# Shaping a minibinder for a viral A-type inclusion protein

The target is a protein from Sphingobacteriaceae annotated as a viral A-type inclusion protein, or possibly one domain of it.

Target sequence: MKKLIIIQLGLTLLFFAACKTEPDANAVKKEVLNIHDKLMMDGEKVVKNRIKLDSILKSGKIKSAEDSLKMANLINQLNKADERMMDWMHFFKDDFKGKNEQENMAYYKLQMIKVRAIEDQYIQVTKVSDSVLKNYNIKSVETTEMKNHKH

Starting minibinder: QDEETRERFRSLMEKYLKNILKKLDDLLDEDDDDDDDDEDVKIKKKIVIALALRAFRYFSYFFEFLRQ

Computed backbone of the complex, before any changes:
């Protein structure tokens, strides 16, 4: 009885190991690089929104100290998102030398977590900054009705 | 595999540089038509400069990656 139970537990563990079809490390790596490439290009909007918001903050047109602080915090969030992307690129390594397949898989799974977090951060800061910029564009249109002369 | 990743990064860098150069060309055409005091032109110049600096940082990390 105990020997049969041990044999069944051993076979069950082997079945879990053998039945688990893991994507190879190269497939995980390719998806990490796909997200990276997208974020590299999407970072242009992060930079653009940061500079537009910084221009608004420095213009002196924000009358509320609370709104000025919220703007400064949003500008900082945009900068931190881009710095996080640059830090990832700085420390990313594509080095299979001296690593087995299991170590490579663990590395690229960790990189997947990191790039997904950066992607979520880009989406969040871009969405908020787009909304804020839209509000200031609406206010600008309302105050420029007297400037309808063409040159 | 290493060669594929290196070529992928090289291709991405070329695409990014072409995009920056296009933005610079568009800026130069707009600058020829308008006064230099236009606030929109000043902001666009800051954006293009910031994107160029971002590309330079990315290139330095890319060269570090190639040496590994």
């Amino acid at each position: 009885m105990k020997k049969l139970i041990i044999i069944q537990l051993g076979l069950t563990l082997l079945f879990f190991a053998a039945c688990k079809t893991e994507p190879d490390a190269n497939a995980v790596k390719k998806e990490v690089l796909n997200i990276h490439d997208k974020l590299m290009m999407d970072g242009e909007k992060v930079v653009k929104n940061r500079i537009k918001l910084d221009s608004i903050l420095k213009s002196g047109k924000i009358k509320s100290a609370e709104d000025s602080l919220k703007m400064a915090n949003l500008i900082n969030q945009l900068n931190k998102a881009d710095e996080r992307m640059m830090d990832w690129m700085h420390f990313f390594k594509d080095d299979f030398k001296g690593k087995n397949e299991q170590e490579n898989m663990a590395y690229y799974k960790l990189q997947m977590i990191k790039v997904r977090a950066i992607e979520d951060q880009y989406i969040q800061v871009t969405k908020v900054s787009d909304s804020v910029l839209k509000n200031y564009n609406i206010k600008s249109v309302e105050t420029t009705e007297m400037k309808n002369h063409k040159h | 595999q290493d060669e594929e990743t290196r070529e992928r990064f090289r291709s991405l860098m070329e695409k990014y540089l072409k995009n920056i150069l296009k933005k610079l060309d568009d800026l130069l055409d707009e600058d020829d038509d308008d006064d230099d005091d236009d606030e929109d032109v000043k902001i666009k110049k800051k954006i293009v400069i910031a994107l160029a600096l971002r590309a330079f940082r990315y290139f330095s990390y890319f060269f570090e990656f190639l040496r590994q």

All structures and binding outcomes here are computational estimates, and none has been measured.

## Either side of target M40

The first step changes the binder's helix 1 with L12E and M13S. Predicted binding is reduced, so the starting design remains the baseline. L12 lies against target D37 and M40, and M13 also rests on M40. The glutamate gives up the M40 contact and puts a negative charge beside D37, while the serine hardly reaches M40. Charge repulsion and lost hydrophobic contact could both contribute.

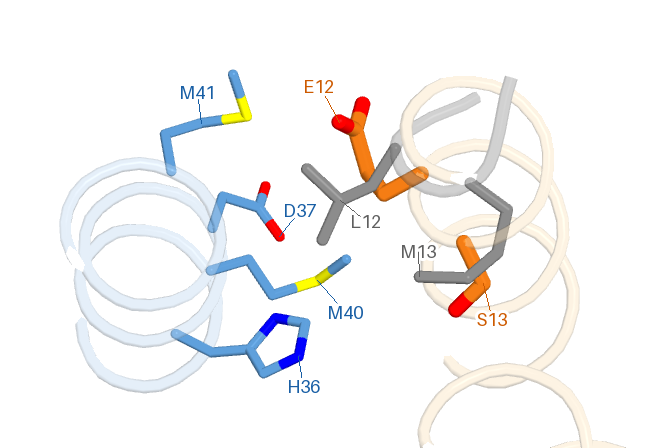
L12E and M13S near target D37 and M40, with old side chains in gray, new ones in orange and target residues in blue. In every panel, a dashed line is a polar contact in that particular model; the description keeps to bonds found in a majority of the models.

Next come D2E, in the binder's opening loop, and R54T, in helix 2. The predicted effect is strongly negative, and both are dropped. R54 forms a salt bridge with target D82, hydrogen bonds to the backbone of M40 and lies along G43 and M86. Threonine is too short to do the same and only grazes V47 and M86. Position 2 merely trades proximity to target D94 for contact with D95, so the arginine is the likelier loss, though the pair cannot prove it.

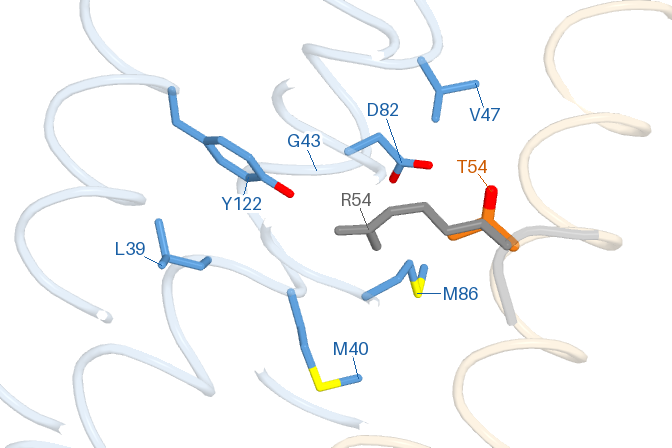
R54T among target M40, G43, V47, D82 and M86.

## Along helix 2

With K46L and L51I, predicted binding is essentially unchanged, and the baseline stays. Binder position 46 only brushes target I51 with either side chain. At binder position 51, isoleucine keeps the contact with target E44 and lets go of V47, at no evident net cost.

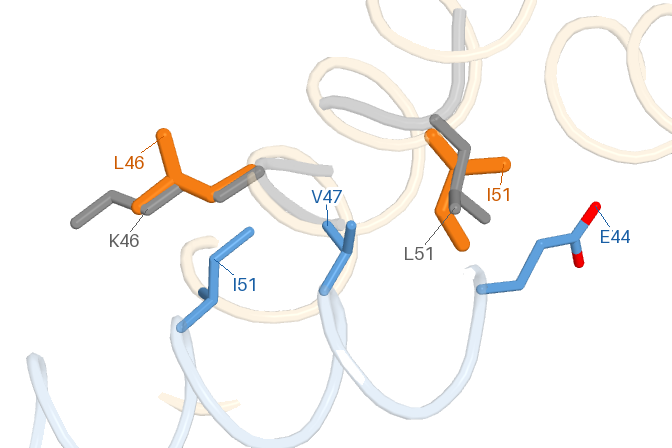
L51I and K46L beside target E44, V47 and I51.

R57Q is predicted to be tolerated, with no gain that would carry it forward. Glutamine loses the arginine's salt bridge to target E83 but still leans on M86, suggesting that this charge pair adds little.

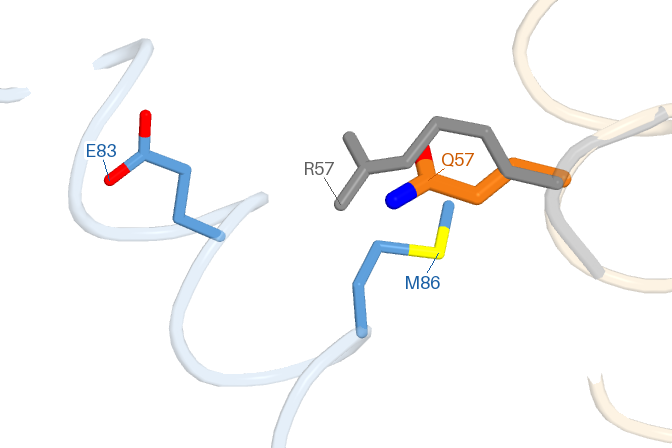
R57Q with target E83 and M86.

The charge reversal E39R also leaves predicted binding about the same and is not kept. The binder's E39 is on the fringe, just reaching target S55. Arginine brings a like charge near target K61, but this edge seems forgiving.

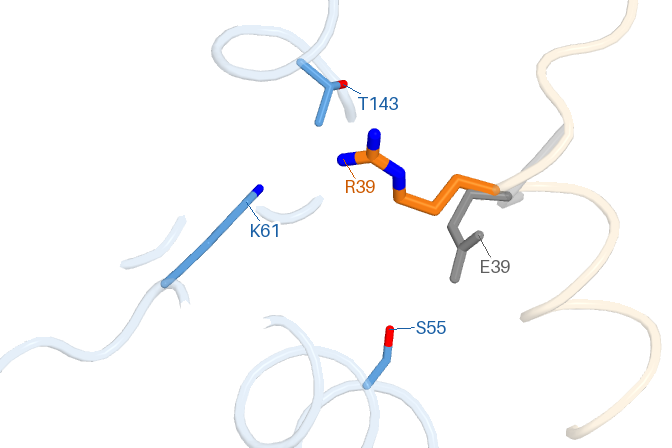
E39R near target S55 and K61.

## Facing target D37 and D94

L12T is computed to be favorable and becomes the new baseline. Threonine keeps the leucine's contacts with target D37 and M40 and adds a hydrogen bond to D37. The binder's R54 also settles against M40. A small side chain with both a methyl and a hydroxyl plausibly suits a spot where a methionine neighbors an acid.

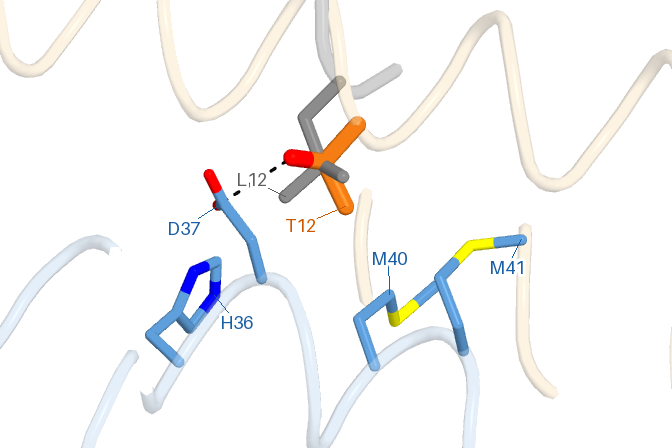
L12T beside target D37 and M40.

The following step combines D36A and F65Y. Predicted binding is improved, and both join the baseline. Binder position 36 is in a loop and makes no lasting target contact before or after. Near the end of helix 2, F65 touches target F92 and D94, whereas tyrosine leaves F92 and hydrogen bonds to D94. That bond is an appealing explanation, but neither change is tested alone.

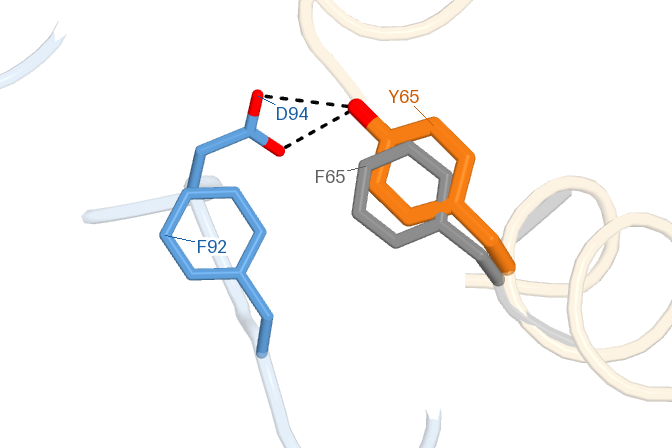
F65Y with target F92 and D94.

## The methionine patch and its rim

For D2I with Y58I, the predicted effect is negative, and the baseline holds. In this baseline, the binder's D2 forms a salt bridge with target K29, and Y58 hydrogen bonds to H36 while covering M40, M86 and M89. Isoleucine at 58 still reaches the methionines, but both polar interactions disappear. Either loss, or the smaller side chain at 58, could be responsible.

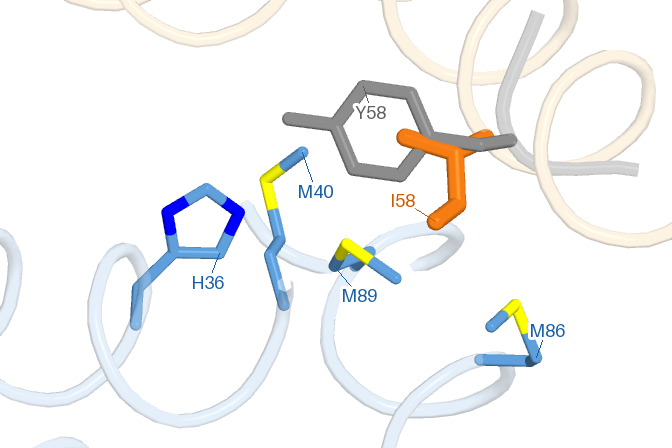
Y58I against target H36, M40, M86 and M89.

Together, T12V and L51K are computed to be unfavorable and are set aside. Valine is about the size of threonine and touches target H36, D37 and M40, but it has no hydroxyl to offer D37. Lysine at binder position 51 gains a salt bridge with target E44 and loses V47. The new charge pair apparently does not make up for what the two changes remove.

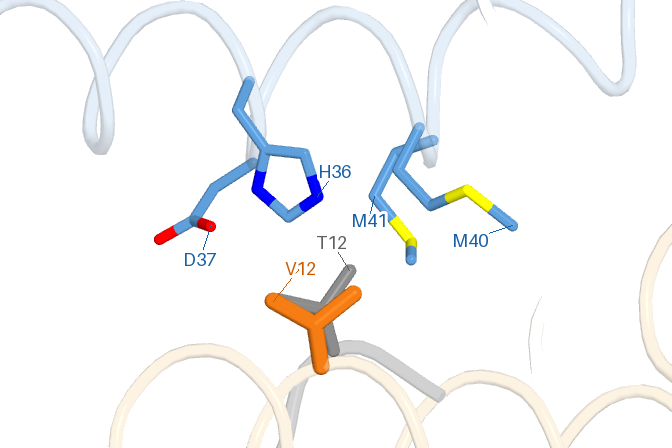
T12V near target H36, D37 and M40.

I43V makes no real difference to predicted binding and is not adopted. Both side chains only skim target I51, K52 and S55, so trimming a carbon here probably costs little.

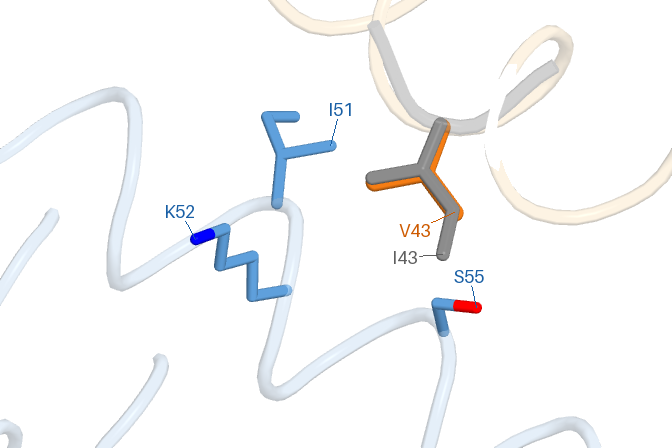
I43V opposite target I51, K52 and S55.

T12R is predicted to be severely damaging, and threonine stays. Arginine forms a salt bridge with target D37, but contact with M40 vanishes and the binder shifts on the target. On helix 1, E4 parts from target K30, and T5 loses L33 and its hydrogen bond to D94. The long side chain probably cannot fit without displacing the helix, however well its charge matches.

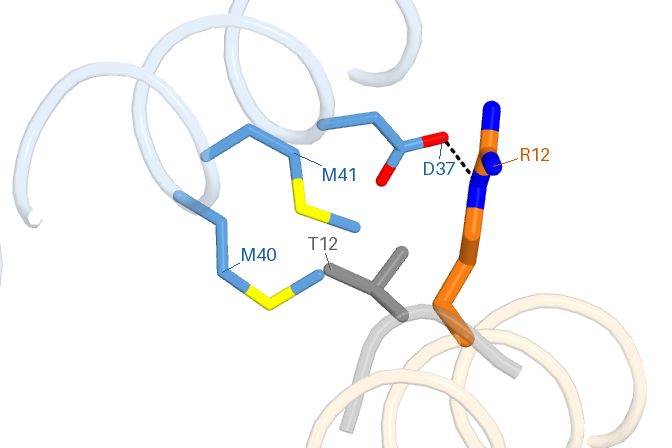
T12R with target D37, M40 and M41.

R54Q reduces predicted binding and is discarded. Glutamine still touches target M86 and hydrogen bonds to D82. It loses the salt bridge, the hydrogen bonds to the backbone of L39 and M40, and the contacts with M40 and G43. With this change isolated, the inference is firmer that the site needs arginine's reach and charged, hydrogen-bonding tip.

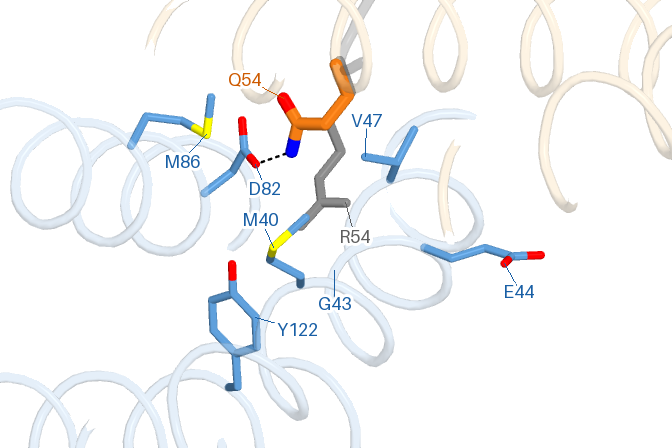
R54Q among target M40, G43, D82 and M86.

## Helix 1 beside target H36

R8S and F9W together are predicted to be advantageous, and they form the next baseline. The binder's R8 touches target L33, hydrogen bonds to N34 and makes a salt bridge with D37. Serine replaces all this with a hydrogen bond to D37. Tryptophan keeps the phenylalanine's contacts with target L33, H36, M89 and F92 and adds a hydrogen bond to H36, while the binder's Y58 loses its own bond to that histidine. The larger ring may fill this mostly hydrophobic site better, though the credit belongs to the pair.

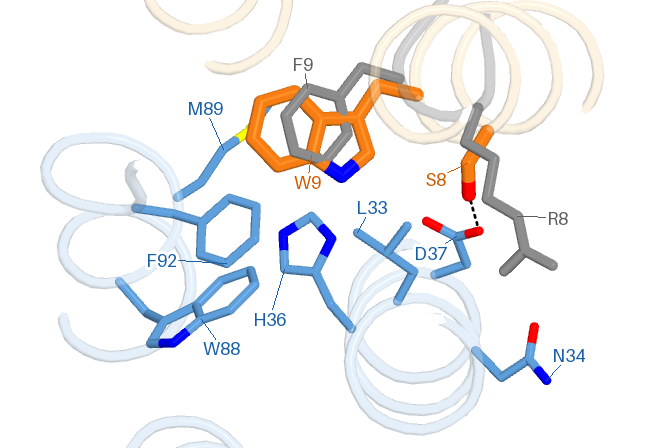
F9W and R8S near target L33, N34, H36, D37, M89 and F92.

## Helix 2 and the outer positions

On this baseline, I43V again leaves predicted binding about level, and isoleucine is retained. The binder's I43 now rests on target S55, while valine makes only glancing contact with I51, K52 and S55. The interface seems to depend little on this spot.

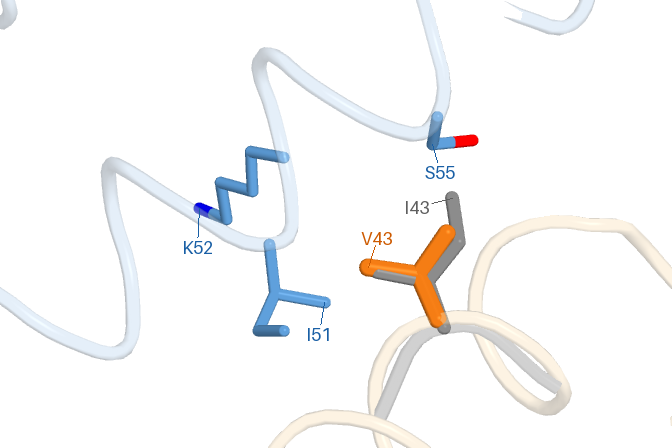
I43V beside target I51, K52 and S55.

The predicted effect of R54W is sharply negative, so arginine remains. The binder can no longer be placed reliably on the target, leaving no new contacts to interpret. A rigid, bulky ring cannot form the salt bridge with target D82 and may not fit beside G43.

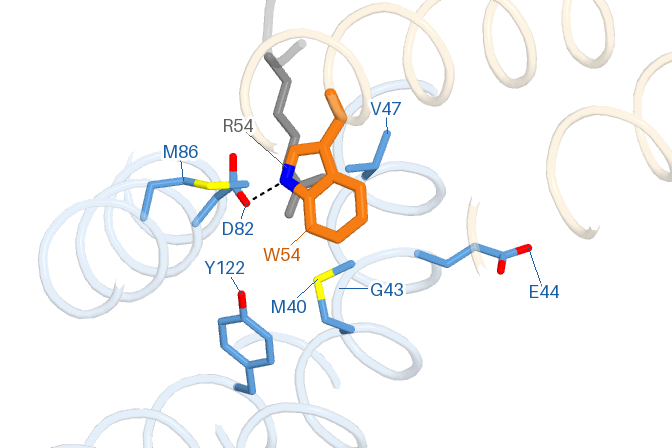
R54W at the site of target M40, G43, D82 and M86.

E14I with K46E is predicted to be tolerated but brings no benefit, and neither is kept. Binder position 14 has no persistent contact with the target, and position 46 stays at the very edge of target I51 whichever charge it carries.

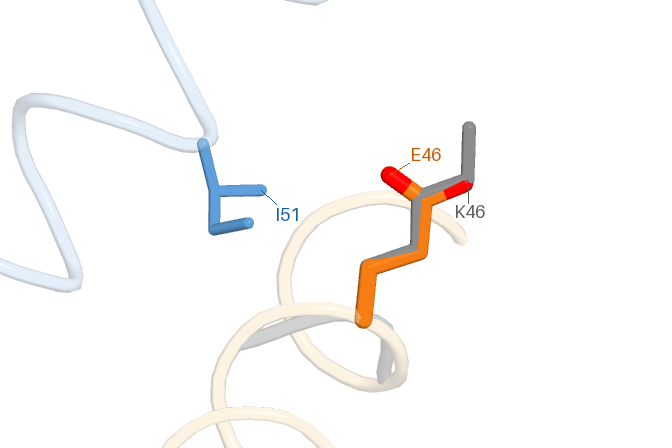
K46E next to target I51.

T12K combined with R54H is computed to be highly unfavorable, and the baseline is unchanged. The modelled binding arrangement is too uncertain to read contacts from. Lysine puts another long, positive side chain where threonine meets target D37 and M40, and histidine lacks arginine's reach toward D82. Earlier steps make both changes suspect.

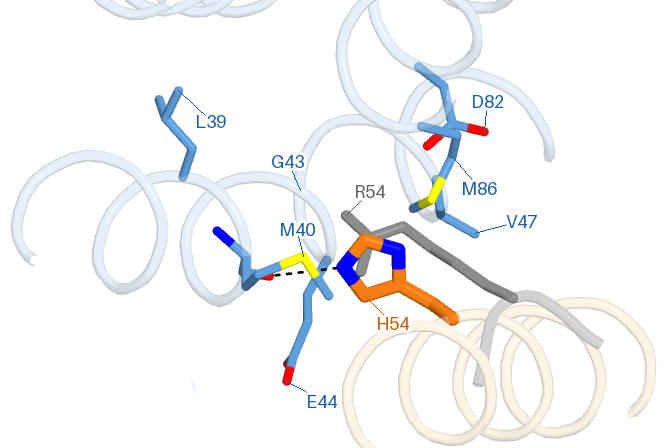
R54H at the site of target L39, M40, G43, D82 and M86.

## The resulting complex

The best design carries R8S, F9W, L12T, D36A and F65Y. Its predicted binding is greatly improved over the start, and its interface is modelled with confidence.

Final minibinder: QDEETRESWRSTMEKYLKNILKKLDDLLDEDDDDDADDEDVKIKKKIVIALALRAFRYFSYFFEYLRQ

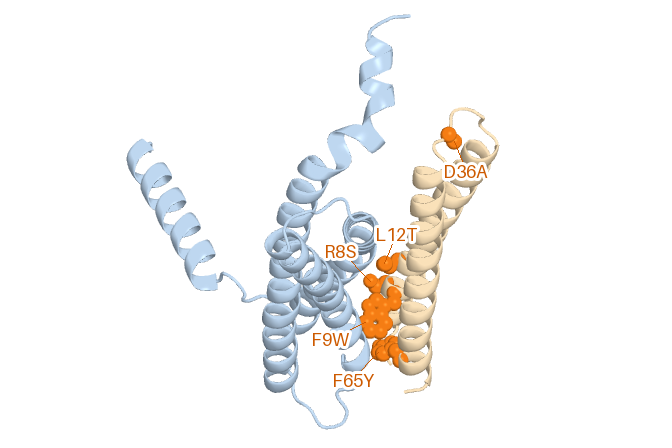
The whole final complex, with the target in pale blue, the binder in pale orange and side chains that differ from the start as orange spheres.

## What this target wants

The predictions favor a binder that covers target M40, M86 and M89 and satisfies the polar groups around them. The clearest preferences are arginine at binder position 54, reaching target D82 and the M40 backbone, and threonine at 12, bonding to D37 while touching M40.

Aromatic binder residues supply much of the remaining surface: W9 by target H36 and F92, Y58 and Y61 over M86 and M89, and Y16 against M40 and M41. At the margins, the favored design offers hydroxyls, from S8 to target D37 and from Y65 to D94. Support for W9, S8, Y58 and Y65 comes only from paired changes, and Y16 and Y61 are never varied.

Binder positions 14, 39, 43, 46 and 57 accept the changes tried with little predicted effect. The predictions argue against replacing R54, putting a charged side chain at 12, or giving up a snug fit against the target's hydrophobic residues to gain a salt bridge.